Swapping side chains on a nanobody against ribosomal protein bS6

The starting design is a nanobody that sits across the beta strands of bS6, a protein of the bacterial small ribosomal subunit. Every structure and every verdict on binding here comes from computation, with nothing measured.

The target sequence: MRKFETLLLLSPELSPDAREALLVKLVSIIEKNKGQFTVNHWGMRDLAYPVQKHMRGYYVLLEYTTYPNIIEELERIIRITNGIFKFMTIKLEEHIEEKQLEEVV

The starting nanobody: QVQLQESGGGLVQAGGSLRLSCTTSGFTFSIYVLSWFRQAPGEEREFVGRIYVGFGMSRYADSVKGRFTISRDNAKNTFYLQMNSLKTEDTAVYYCAAQTGPTLEYYWGQGTQVTVSS

Predicted structure:
């Protein structure tokens, strides 16, 4: 297994319950493939430019372990999920593990 | 040719500040993230911080939180690591690394030495 991060920008119009349901769907893919995950809510933020005509969005960072081939399925589901405006997946370096920190802009 | 070049390293007193630069060139795909790592002699490379380029968000290792800040200058294809309140344990070779493309491969700079004296 490898460590990954997926950063999500969610619609500001999603209710807290709708956001939770969306995230549960995504992490279930990780769990089904015996991965571990941490959901970091970075929260509602002002955007430097409009995204899908919104000047705000809700950021979530998923930290997780999975097999590299599962990334394709996870991203496929993300792309068809209403309410996810943007996403970005990165692979973490195996020998350089990091701890979750507060972001700074 | 993809290239990353670090610069701005040197000798600084504890409590001082230093700004590192990472100049990028030759990328055919957009850079997704730019990360800073450091390595002291005999140690494994340690994550310092990264910027998620398309999102304008950053995260940092606990050991540097509140002291280090990553920024970018698009016009110069350059990323910066501002290091404040430096400690002797910050002494290391600092590397920038970019991740790009569908393969999620890392591209590494050659490193710049930072030495913090007491």

Numbering runs sequentially along each chain, without an antibody scheme. The nanobody's CDR2 loop covers target L7, W42 and M88 and forms salt bridges to acidic residues, including E5 and E63. CDR1 touches target M88 and I90, CDR3 lies along I90 and K91, and the framework meets the target's tail. Each design is compared with the reference, the best one so far.

What happens with R50L and Q99L together? Binder R50, in CDR2, pairs with target E5 and E98, while Q99, in CDR3, hydrogen-bonds to the target's K91 backbone. Both touch I90. The swaps are predicted to weaken binding greatly, and no reliable pose emerges. Losing polar partners is a plausible cause, though this design cannot divide the blame.

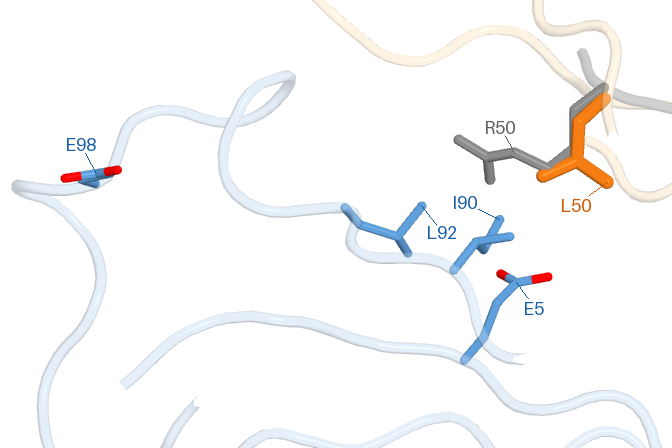
R50L near target E5, I90 and E98, with the old side chain gray, the new one orange and target residues blue. Each close-up shows one of several predicted models, with close polar atoms joined by dashes; the text follows the consensus of the predictions, so the two can differ.

How does F55L fare? In CDR2, F55 rests against target L7, Y59, K86, F87 and M88. The swap is predicted to improve binding, and this design becomes the reference. Leucine keeps L7, K86 and M88, and its backbone hydrogen-bonds to target Y59. The smaller hydrophobic side chain may let the loop settle more comfortably.

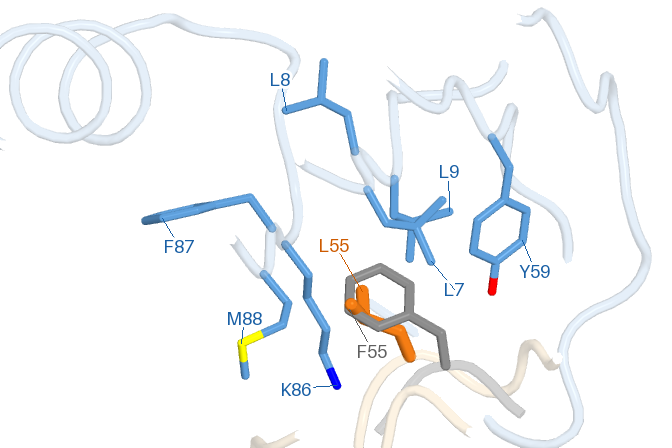
F55L among target L7, Y59, K86 and M88.

What about Y32R with P102S? Binder Y32, in CDR1, grazes target M88, and P102, in CDR3, lies against target F4, I71 and T89. Together they are predicted to impair binding. R32 leans on M88, but S102 finds no lasting partner. The lost nonpolar contact may be the cost, although neither swap is tested alone.

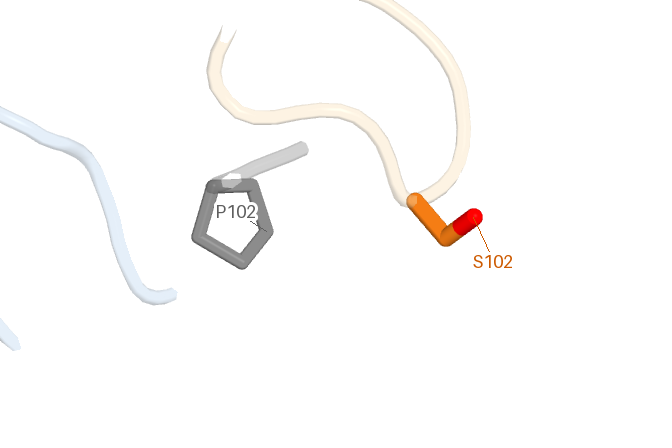
P102S, with the old binder laid onto the new pose and no target residue close enough to draw.

What does R59W do? This CDR2 arginine forms salt bridges with target E5 and E63 and touches W42 and L61. Tryptophan is predicted to destabilize the complex severely, leaving no trustworthy pose. A bulky, neutral ring probably cannot replace a positive charge between two glutamates.

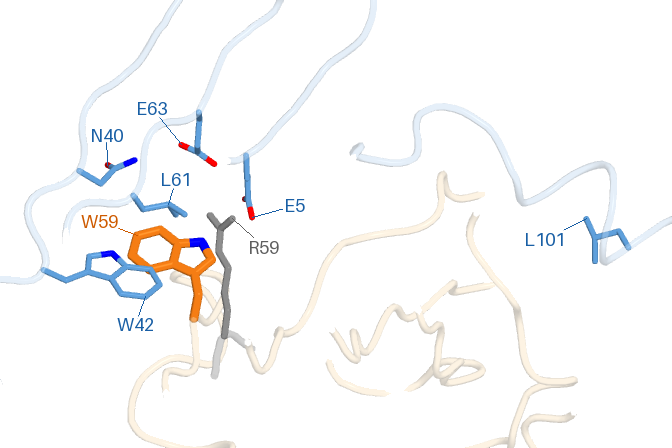
R59W beside target E5, W42, L61 and E63.

And G56Q? Binder G56, also in CDR2, has no consistent contact with the target. Glutamine is predicted to strengthen binding and joins F55L in the reference. It reaches the target loop at L47, A48 and Y49, hydrogen-bonding to the backbone of the latter two. The gain likely comes from gripping a surface that glycine leaves unused.

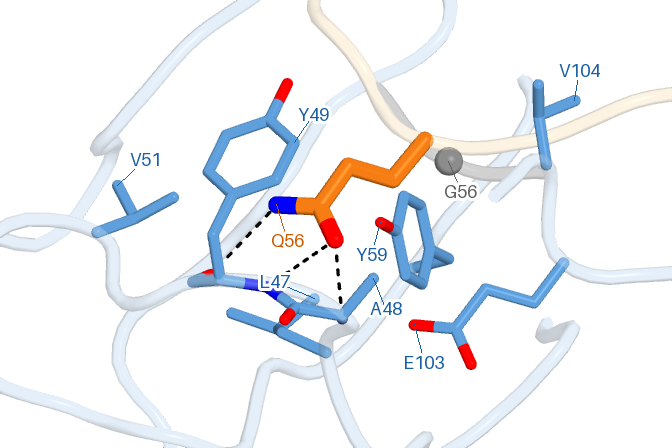
G56Q next to target L47, A48 and Y49.

How do I51V and L55I play out in CDR2? Binder I51 makes no regular target contact, while L55 sits on target L7, K86 and M88. The pair is predicted to diminish binding sharply. V51 stays out of contact, and I55 trades M88 for L9 and F87. Isoleucine's branching near the backbone may fit poorly, or valine may alter the loop's support.

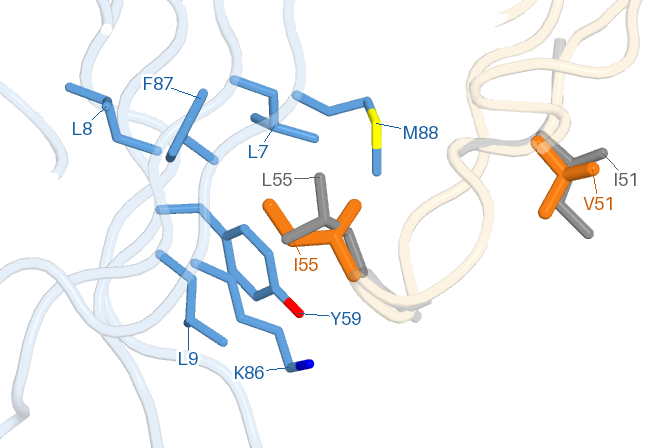
L55I and I51V, with target L7, L9, K86, F87 and M88.

What comes of R50Y? In the current reference, binder R50 simply rests on target I90. The swap is predicted to impair binding heavily. Tyrosine keeps I90 and hydrogen-bonds to target E5, but the nanobody shifts, breaking the bonds from its Y52 to E5 and from its G54 to target K86. The ring seems to gain its contact at its neighbors' expense.

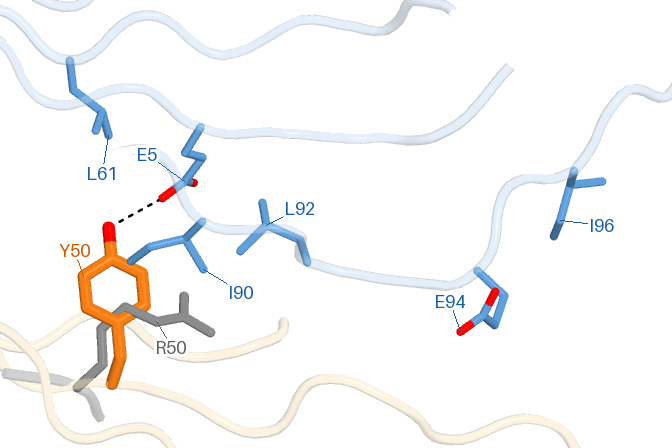
R50Y near target E5, L61 and I90.

Where does Q99Y lead? Binder Q99 touches target I90 and bonds to the K91 backbone. This swap is predicted to weaken binding. Tyrosine makes both contacts too, but the pose moves. The contacts alone don't explain the loss, though accommodating a larger side chain may strain the fit.

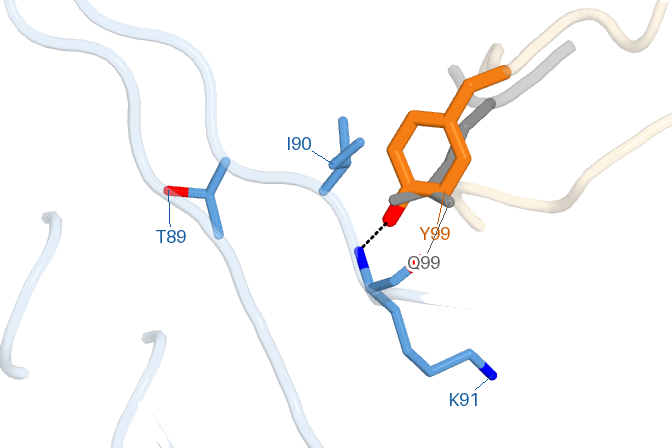
Q99Y alongside target T89, I90 and K91.

What if Q56G comes with S58T? Binder Q56 holds the target loop from L47 to Y49, whereas its CDR2 neighbor S58 has no stable partner. The combination is predicted to destabilize the complex markedly. The loop contacts vanish, T58 only brushes target W42, and the nanobody repositions. That fits the earlier gain from Q56, though threonine may add a cost of its own.

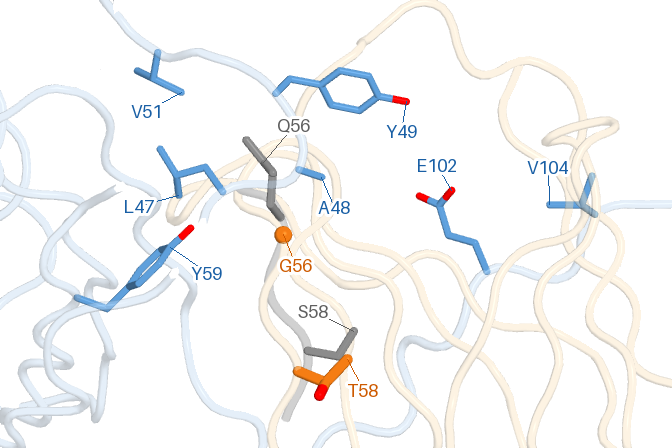
Q56G and S58T, with target L47, A48 and Y49.

How does the interface take Y106Q? In CDR3, Y106 hydrogen-bonds to the target's K91 backbone and lies against E93. Glutamine is predicted to diminish binding by a wide margin. It merely skims K91, presumably lacking the reach and flat surface that let tyrosine do both jobs.

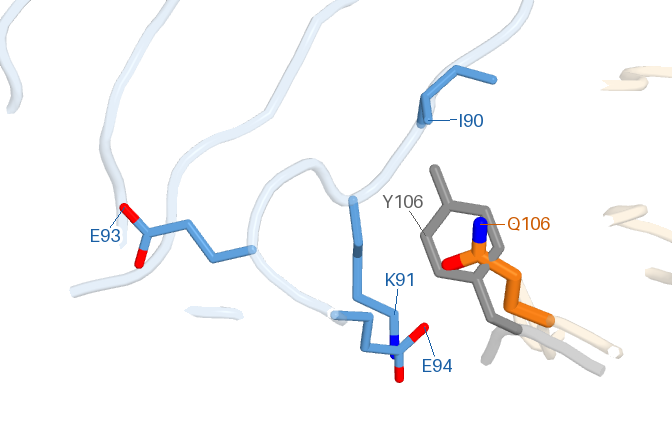
Y106Q near target K91 and E93.

What does Q99L do by itself? Binder Q99 again starts out against target I90 and bonded to the K91 backbone. The swap is predicted to weaken binding greatly. Leucine retains I90, but its side chain cannot hydrogen-bond, and the pose changes. Tyrosine keeps the bond and costs less, which suggests that this polar link matters.

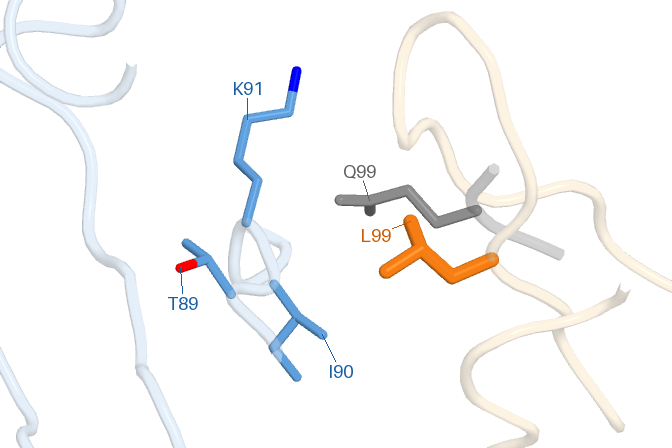
Q99L beside target T89, I90 and K91.

How about R50F plus L55M? Binder R50 touches target I90, and L55 covers L7, K86 and M88. These swaps are predicted to impair binding severely. Those contacts survive and methionine adds target F87, yet binder R59 loses its salt bridge to target E63. Given R50Y, a ring at position 50 is a reasonable suspect, but methionine cannot be cleared.

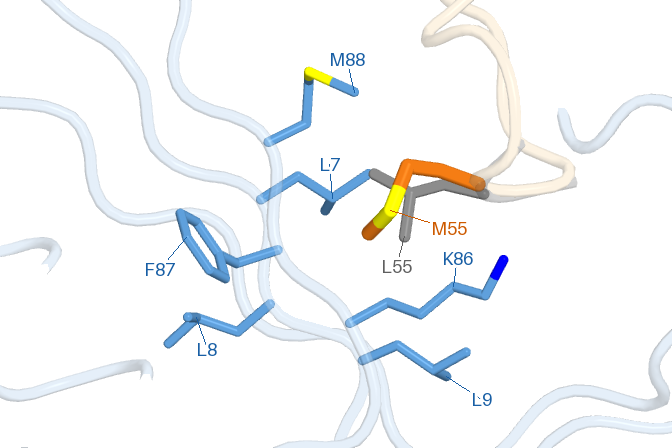
L55M among target L7, K86, F87 and M88.

What follows from Y52F? In CDR2, Y52 hydrogen-bonds to target E5 and presses against E5, L7 and M88. Removing its hydroxyl is predicted to destabilize the complex. Phenylalanine holds on to L7 and M88 but loses E5, which points fairly cleanly to the value of that hydrogen bond.

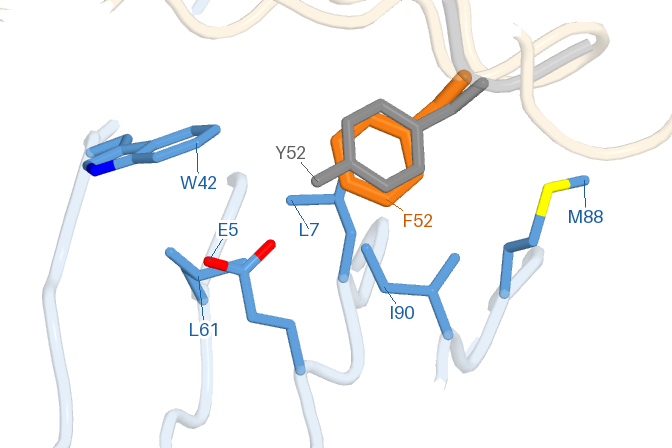
Y52F with target E5, L7 and M88.

And Y52N? The same tyrosine, with its hold on target E5, L7 and M88, gives way to a short amide. This is predicted to diminish binding steeply. Asparagine misses E5 and scarcely reaches the other two, and a new backbone bond from binder V53 to target Y49 does not compensate. Set beside Y52F, the result implies that ring and hydroxyl both contribute.

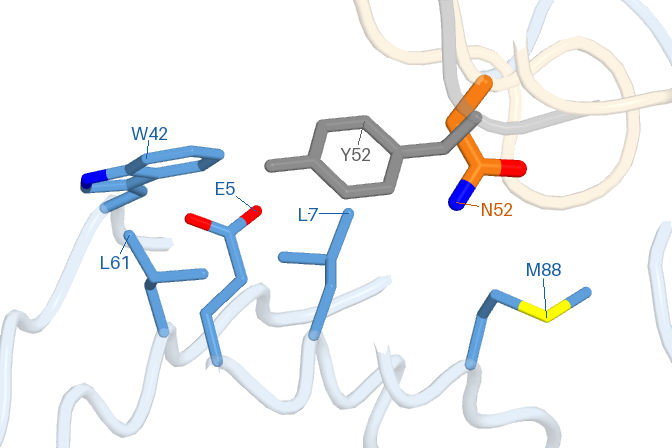
Y52N near target E5, L7, W42 and M88.

What is the effect of L55D? Binder L55 nestles against target L7, K86 and M88. Aspartate is predicted to weaken binding drastically. It forms a salt bridge with K86 and a hydrogen bond with target Y59, but it leaves M88. The pose shifts, and binder G54 and Q56 lose their bonds to target K86 and A48, respectively. A charge seems poorly suited to this largely hydrophobic patch, even with a partner nearby.

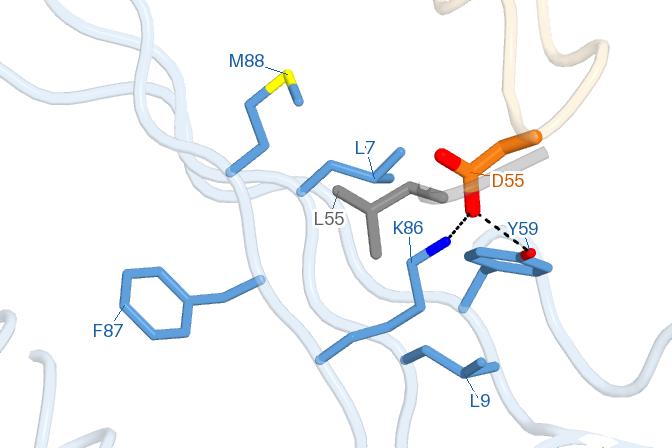
L55D beside target L7, Y59, K86 and M88.

What do P102Y and L104E bring to CDR3? In this reference, binder P102 has no persistent contact, and L104 lies on target F4 and T89. The pair is predicted to boost binding, and both swaps are kept. Y102 spreads across target F4, T89 and I90 on the strands and I71 and E75 on a helix, while E104 just grazes K91. The tyrosine's broad packing is an appealing explanation, but neither swap is isolated, so the credit stays with the pair.

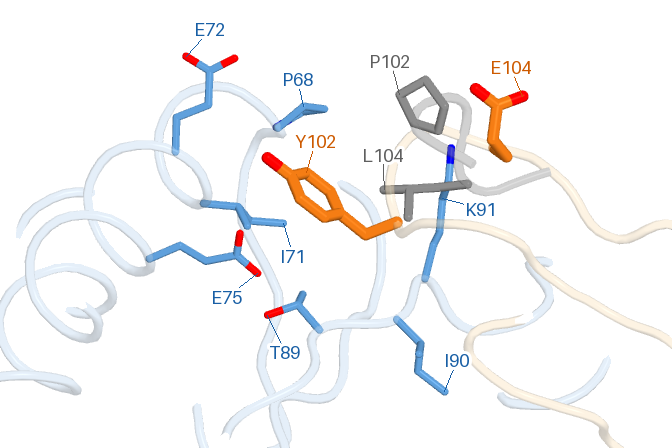
P102Y and L104E, with the old binder laid onto the new pose, near target I71, E75, T89, I90 and K91.

That design is the best overall. It carries F55L, G56Q, P102Y and L104E, which together are predicted to strengthen binding greatly over the start, with a confidently modelled interface.

The final sequence: QVQLQESGGGLVQAGGSLRLSCTTSGFTFSIYVLSWFRQAPGEEREFVGRIYVGLQMSRYADSVKGRFTISRDNAKNTFYLQMNSLKTEDTAVYYCAAQTGYTEEYYWGQGTQVTVSS

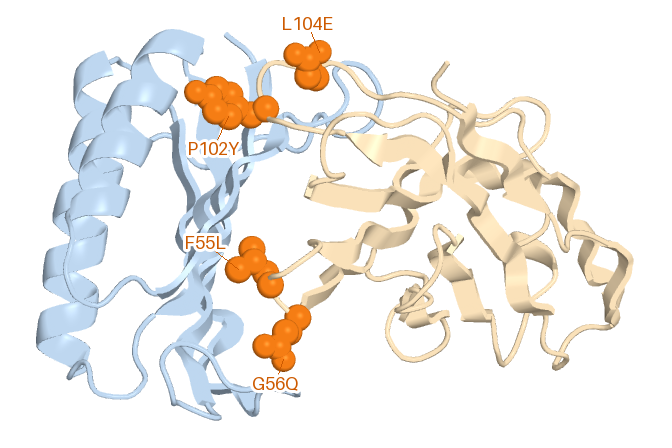
The whole final complex, with the target pale blue, the binder pale orange and side chains that differ from the start as orange spheres.

For this target, the predictions favor a CDR2 that answers both the acidic and the hydrophobic parts of the strands. That means arginines at binder positions 50 and 59 for target E5 and nearby glutamates, and tyrosine at 52 to bond with E5 while covering L7 and M88. Leucine at 55 suits the same hydrophobic patch, and glutamine at 56 reaches the target backbone at A48 and Y49. In CDR3, they favor Q99 and Y106 bonding to the target's K91 backbone, along with the Y102 and E104 pair, which places a ring between strands and helix.

The predictions argue against aromatic replacements for the two arginines, aspartate at 55, smaller side chains at 52 or 106, and leucine or tyrosine at 99. They also caution against trusting a new hydrogen bond or salt bridge when making it pulls the neighboring contacts apart.